# Designing a nanobody against a bacterial DUF433 domain-containing protein

Target: MERTKVKQRHPLIVKRRDICGGRPTIAGTRIKVSQIVLEYEHLGWTPDEIVRAHPHLTLSQIHAALAYYYDHPEEINEEMRESEELVESLKGEYAKRPTAEAV

Starting nanobody, numbered sequentially along the chain: EVQLVESGGGLVQAGGSLRLSCAASGFTVSIAATTWYRQAPGKEREWVAAIQVGGTTDYADSVKGRFTISRDNSKNTVYLQMNSLKPEDTAVYYCNVLIAGRGGGALEYWGQGTQVTVSS

This is the structural model for those sequences.
Amino acid sequence: MERTKVKQRHPLIVKRRDICGGRPTIAGTRIKVSQIVLEYEHLGWTPDEIVRAHPHLTLSQIHAALAYYYDHPEEINEEMRESEELVESLKGEYAKRPTAEAV
Amino acid sequence: EVQLVESGGGLVQAGGSLRLSCAASGFTVSIAATTWYRQAPGKEREWVAAIQVGGTTDYADSVKGRFTISRDNSKNTVYLQMNSLKPEDTAVYYCNVLIAGRGGGALEYWGQGTQVTVSS
Repeated sequence: MERTKVKQRHPLIVKRRDICGGRPTIAGTRIKVSQIVLEYEHLGWTPDEIVRAHPHLTLSQIHAALAYYYDHPEEINEEMRESEELVESLKGEYAKRPTAEAV
Repeated sequence: EVQLVESGGGLVQAGGSLRLSCAASGFTVSIAATTWYRQAPGKEREWVAAIQVGGTTDYADSVKGRFTISRDNSKNTVYLQMNSLKPEDTAVYYCNVLIAGRGGGALEYWGQGTQVTVSS
């Protein structure tokens, strides 16, 4: 299908009312941009590591989610505040882990 | 020490059900992304179901509606409930976890695998 309109800046990111309450998600999936941001910013995973946790996603999709985040940081950061209990739980568990890779 | 112990495999008739368990020690399953993979003889390993940090689940198309992945934090265990089993579900099933290291990065661990055999 040929395109006849101005190209969207974030064609792989969609907001649909019936998916995750209209929050930004990767098109064709139920994966929120904020989920990818949690993994990248709070878990410290690289895009390669993130894609290993999401076997149905591609690196292109992961980078698209991050690109959306950097264009809309206030929107995504506010969404992350709604998950504050999860973030605090993760901080507690990180303090208990060994410093280097155990394996 | 991080360990993953899979159990619950076995022989079952087509149309039957099994529940696989991936019991974890050395970390809390709530902070892990857990993925079930399977590998049939002569085939490449394929992903089956995943549960992410935060609880979001996803499934391969071949198992949607039949398999359910879940996590019980009180037992530190991830489950794969397999209903309406078909002979093509026959495989060794592996649990894989990805957790965050203290200084960042991801640590990956695999279980030993559990055999599921579905007879026609």

All structures and outcomes here are computed predictions, not laboratory measurements.

## The binding loops and their flanks

Round 1: what does A50R do in the binder's CDR2?

Prediction: the modelled interface deteriorates sharply. Ala50 only grazes target Ala53, and with arginine no reliable binding pose emerges. There may be no room for a long, charged side chain. The starting design remains the template.

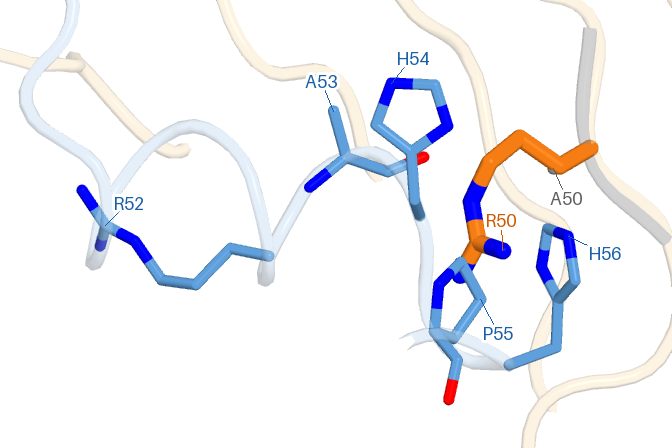
A50R overlaid on the earlier pose near target Arg52 through His56, with the old side chain gray, the new orange and target residues blue. These views use one predicted model apiece and draw its polar contacts as dashes; the text follows the consensus of the predictions, so the two can differ.

Round 2: how does A106L fare in CDR3?

Prediction: binding becomes less likely. Ala106 rests against target Trp45 and Glu49, hydrogen-bonding to the latter through its backbone. Leucine contacts Glu49 and Arg52 without that bond, and other CDR3 contacts vanish as the pose shifts, perhaps to accommodate its bulk.

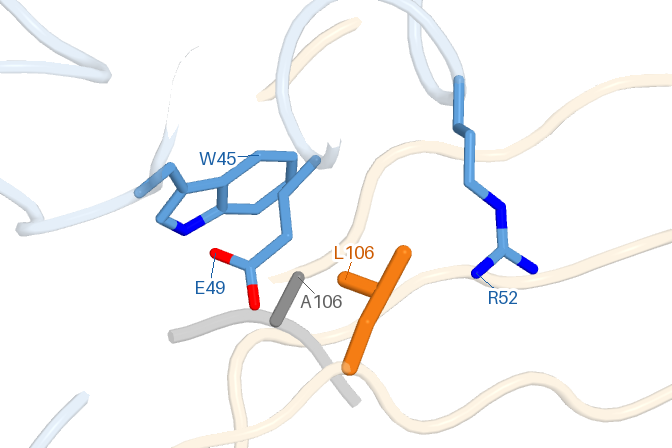
A106L with target Trp45, Glu49 and Arg52.

Round 3: what about G54L in CDR2?

Prediction: the modelled interface deteriorates. Gly54 merely brushes target Leu86, whereas leucine packs against Gln35, Leu38 and Leu86. Its backbone bonds to Gln35, but binder Val53 loses its own bond there, so the added contact may come at a neighbor's expense.

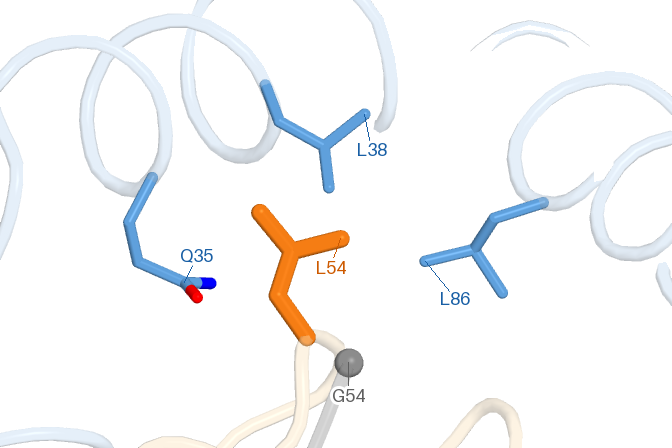
G54L with target Gln35, Leu38 and Leu86.

Round 4: what follows from T35G in CDR1?

Prediction: the nanobody is far less likely to bind. Thr35 hardly reaches target Ala53 and Pro55, yet glycine leaves no dependable pose. Such light contacts don't explain this; threonine may support the nanobody's own structure.

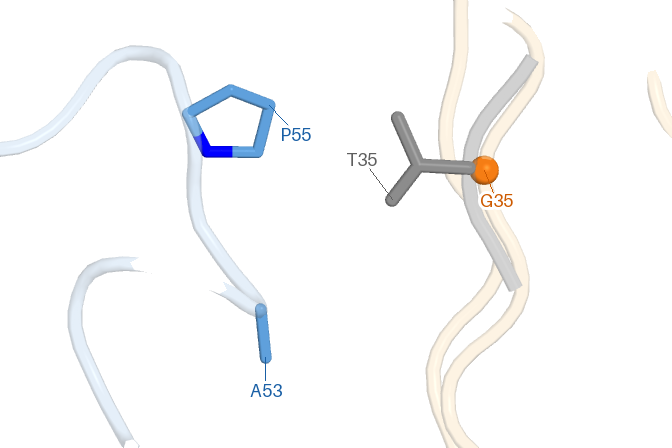
T35G overlaid on the earlier pose, with target Ala53 and Pro55.

Round 5: how does CDR3 respond to L98F?

Prediction: the modelled interface suffers badly. Leu98 nestles against target Trp45, Arg52 and Ala53, but phenylalanine yields no convincing pose. The rigid ring is also hydrophobic, so shape is the likelier problem.

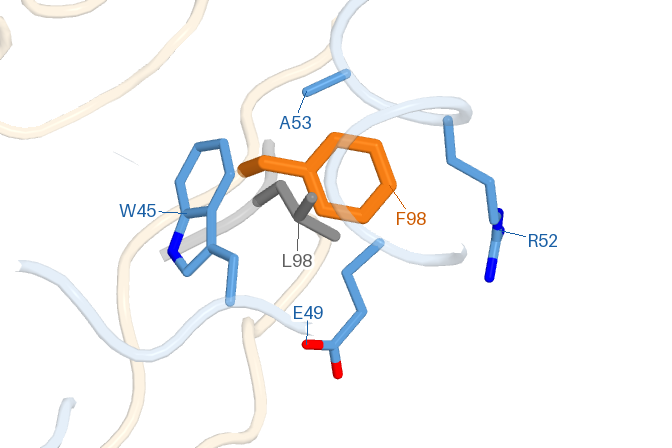
L98F with target Trp45, Glu49, Arg52 and Ala53.

## The histidine-bearing target loop

Round 6: what does Q52E change in CDR2?

Prediction: binding is less likely. Gln52 hydrogen-bonds to the backbone of target Ala53 and packs against His54. Glutamate keeps the packing but cannot donate that bond, and it probably repels nearby target Glu39.

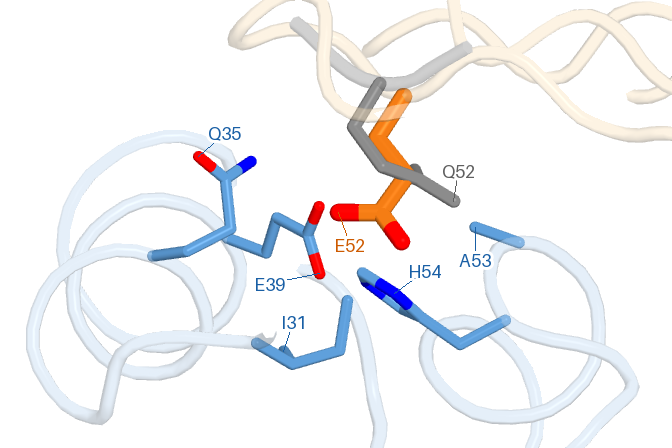
Q52E with target Glu39, Ala53 and His54.

Round 7: and D58E, also in CDR2?

Prediction: the modelled interface improves. Asp58 packs against and hydrogen-bonds to target His56; the longer glutamate retains only the packing here. The benefit may be indirect: binder Ala33 now meets target Trp45, while binder Thr56 and Gly101 bond to target Gln35 and Tyr94, respectively. D58E joins the template.

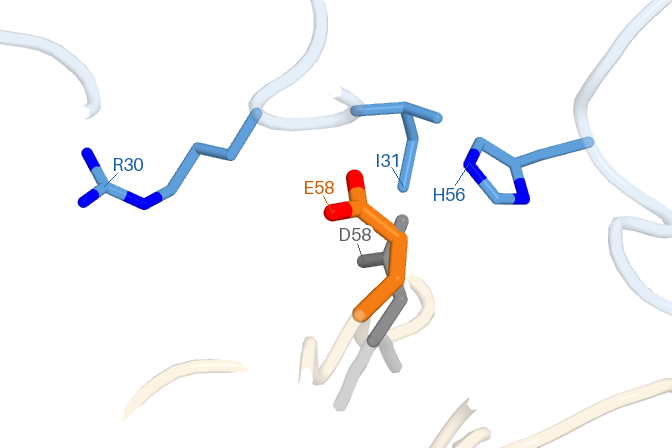
D58E with target Arg30, Ile31 and His56.

## CDR3 and the target's C-terminal stretch

Round 8: what happens with R102Y in CDR3?

Prediction: the chance of binding drops steeply. Arg102 lies against target Tyr94 and Thr99 and hydrogen-bonds to the Arg97 backbone. Tyrosine only skims Tyr94 and Arg97, apparently unable to replace those contacts in this loop arrangement.

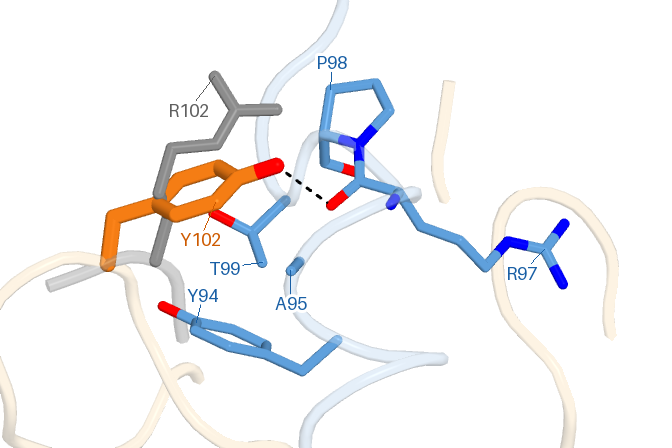
R102Y with target Tyr94, Arg97 and Thr99.

Round 9: what does the nearby A100G do?

Prediction: the nanobody is more likely to bind. Ala100 touches target Leu43 and bonds through its backbone to Arg97; glycine's backbone bonds to Tyr94 instead. Binder Val2 and Phe27 gain contact with target Pro98, though Leu98 leaves target Trp45. Dropping the methyl group plausibly lets the loop settle differently. The template now carries D58E/A100G.

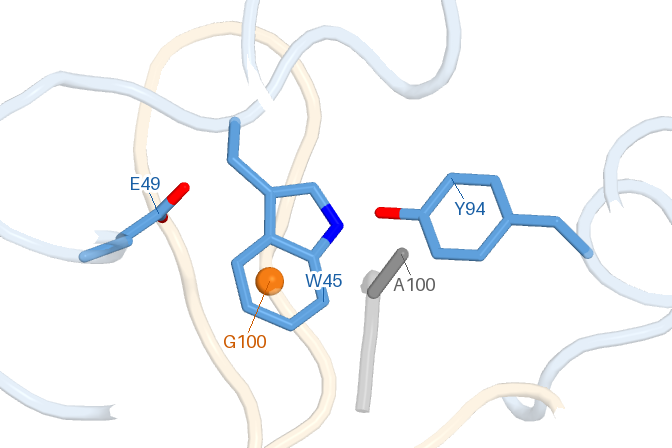
A100G, with the old binder overlaid on the new pose beside target Trp45, Glu49 and Tyr94.

Round 10: how does G100N compare?

Prediction: the modelled interface deteriorates greatly. Asparagine bonds to the backbone of target Leu43 and packs against Arg97, but glycine's bond to Tyr94 goes, as does binder Phe27's contact with target Pro98. A side chain here seems to undo the arrangement glycine allows.

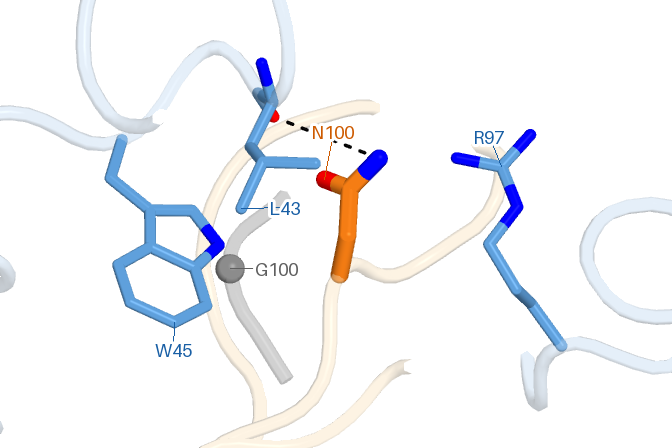
G100N, with the old binder overlaid on the new pose beside target Leu43, Trp45 and Arg97.

Round 11: what about Y109F at the end of CDR3?

Prediction: binding becomes less likely. Tyr109 lightly touches target Pro98, while phenylalanine makes no lasting contact. Binder Val2 and Phe27 also leave Pro98, although new bonds to target Arg97 form elsewhere. The hydroxyl may help organize this edge.

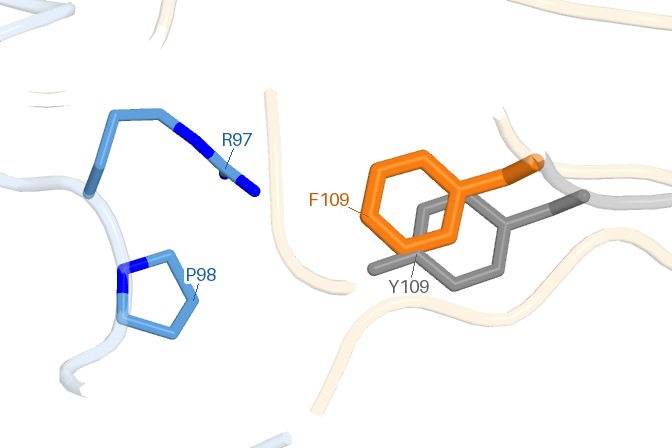
Y109F with target Arg97 and Pro98.

Round 12: what does R102Y do on the D58E/A100G template?

Prediction: the modelled interface improves. Here Arg102 packs only against target Gly44. Tyrosine lies against Arg97, bonds to the Pro98 backbone and uses its own backbone to bond to Glu49. The binder's Gly101 and Gly104 gain backbone bonds to target Arg97 and Glu49, respectively.

Only A100G separates this variant from that of round 8, so glycine probably lets the loop present the ring productively. R102Y enters the template.

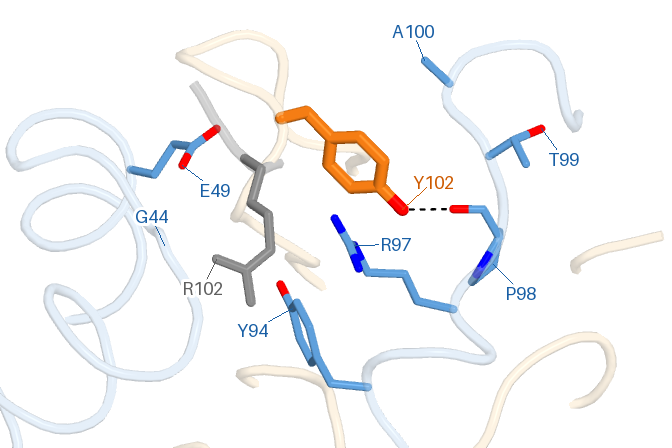
R102Y with target Gly44, Glu49, Arg97 and Pro98.

Round 13: what is the effect of G100S?

Prediction: binding is much less likely. Serine replaces glycine's bond to target Tyr94 with bonds to Leu43, Trp45 and Arg97, but binder Ile99 loses its packing against target Tyr94 and Arg97. Even a small side chain appears to displace the loop.

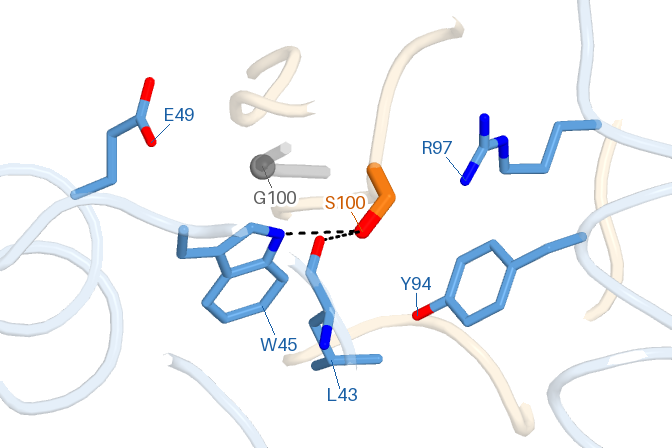
G100S with target Leu43, Trp45, Tyr94 and Arg97.

## CDR1 and the central patch

Round 14: how does T28Y fare in CDR1?

Prediction: the modelled interface worsens markedly. Thr28 now scarcely touches target Glu93, while tyrosine packs against Glu93 and Lys96. Binder Tyr102 loses its bond to target Glu49, suggesting that bulk here disturbs CDR3.

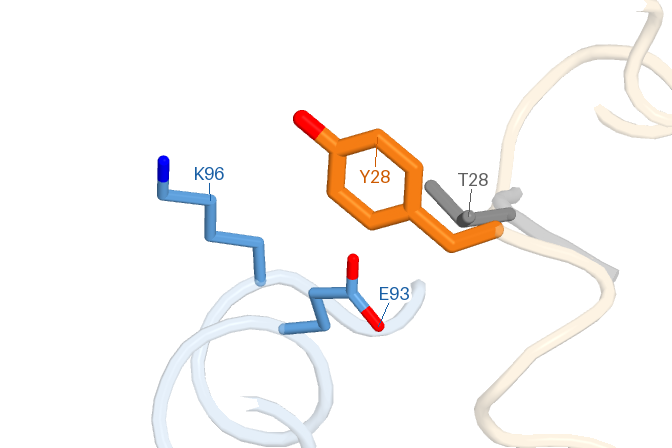
T28Y with target Glu93 and Lys96.

Round 15: and F27L next door?

Prediction: the modelled interface is essentially unchanged. Both side chains pack against target Pro98, so an aromatic ring seems unnecessary for this hydrophobic contact. The template keeps Phe27.

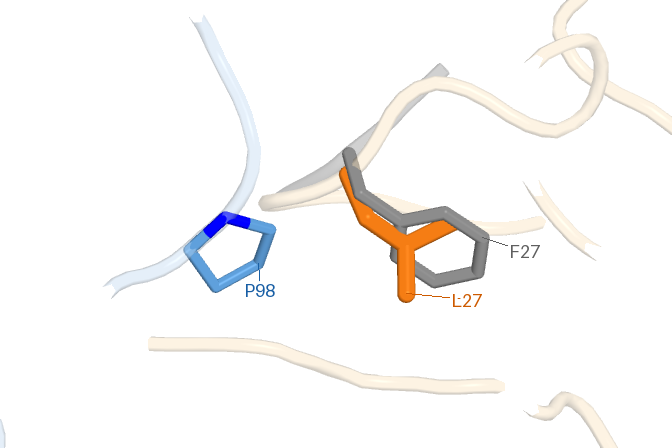
F27L with target Pro98.

Round 16: what comes of T35L?

Prediction: the likelihood of binding falls sharply. Leucine replaces threonine's faint contact with target Ala53 and Pro55, and no trustworthy pose results. With glycine faring similarly, threonine's particular shape or hydroxyl may matter.

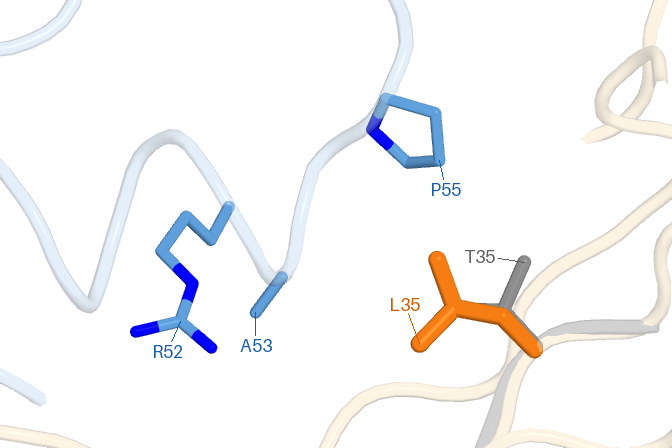
T35L overlaid on the earlier pose, with target Arg52, Ala53 and Pro55.

Round 17: what does L98R do at the base of CDR3?

Prediction: the modelled interface deteriorates severely. Arginine keeps leucine's contacts with target Arg52 and Ala53 and adds Trp45, but binder Gly101 and Tyr102 lose bonds to the target. Like phenylalanine, it may be too large, and its charge near Arg52 could add to the cost.

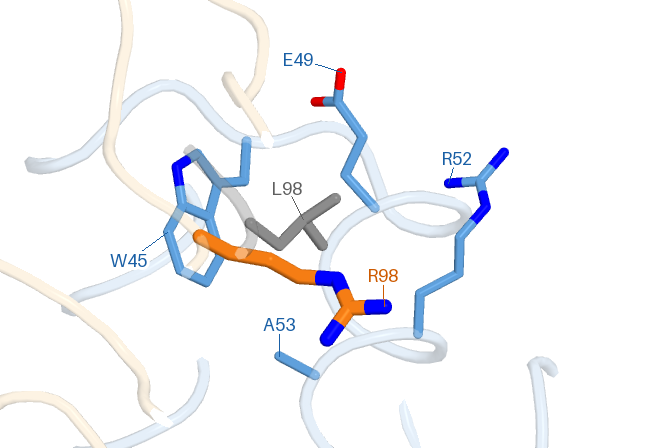
L98R with target Trp45, Glu49, Arg52 and Ala53.

Round 18: how does CDR2 take Q52Y?

Prediction: the nanobody is far less likely to bind. Tyrosine packs against target Ile31 and His54 but gives up glutamine's bond to the Ala53 backbone. Binder Glu58 also loses a bond it makes to target His54 in this template. Both substitutions at position 52 remove the Ala53 bond, suggesting that it matters.

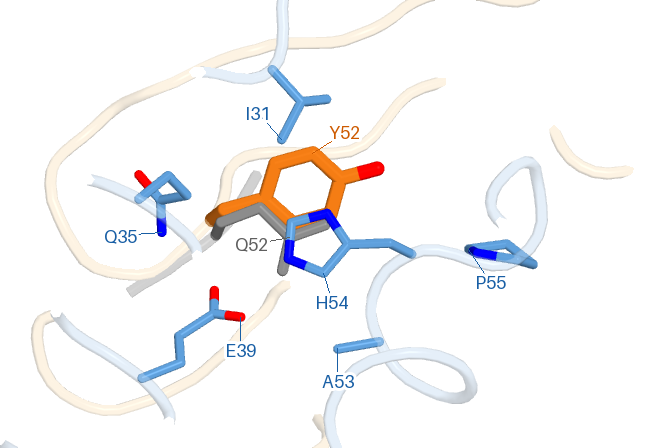
Q52Y with target Ile31, Ala53 and His54.

## What this target wants

The best design carries D58E/A100G/R102Y, and its modelled interface is confidently placed and much better than the starting one.

Its sequence: EVQLVESGGGLVQAGGSLRLSCAASGFTVSIAATTWYRQAPGKEREWVAAIQVGGTTEYADSVKGRFTISRDNSKNTVYLQMNSLKPEDTAVYYCNVLIGGYGGGALEYWGQGTQVTVSS

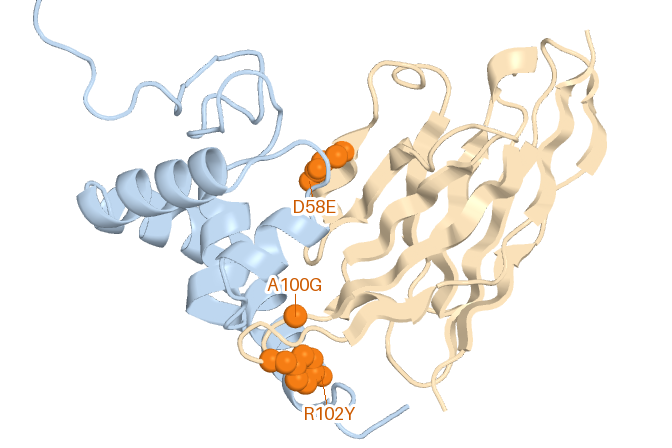
The final complex, with the target pale blue, the binder pale orange and side chains that differ from the start as orange spheres.

Around the target's histidines, the predictions favor a neutral hydrogen-bond donor, binder Gln52, facing the Ala53 backbone, and Glu58, which bonds to His54 and His56 in the final model. Framework Trp47 covers target Pro55 and His56, while binder Val53 packs against target Leu43, Trp45 and Leu90.

In CDR3, they favor a medium-sized aliphatic Leu98 against target Arg52 and Ala53, no side chain at position 100 and, given that glycine, tyrosine at 102. The loop offers backbone hydrogen bonds to target Glu49, Tyr94 and Arg97, and its Glu108 forms a salt bridge with target Arg52. Facing target Pro98, either phenylalanine or leucine serves at binder position 27.

The predictions argue for keeping binder Thr35 and Tyr109, and against added bulk at 28, 50, 54, 98 and 106 or an acid or ring at 52. Extra local contacts are a poor guide when neighboring residues lose theirs.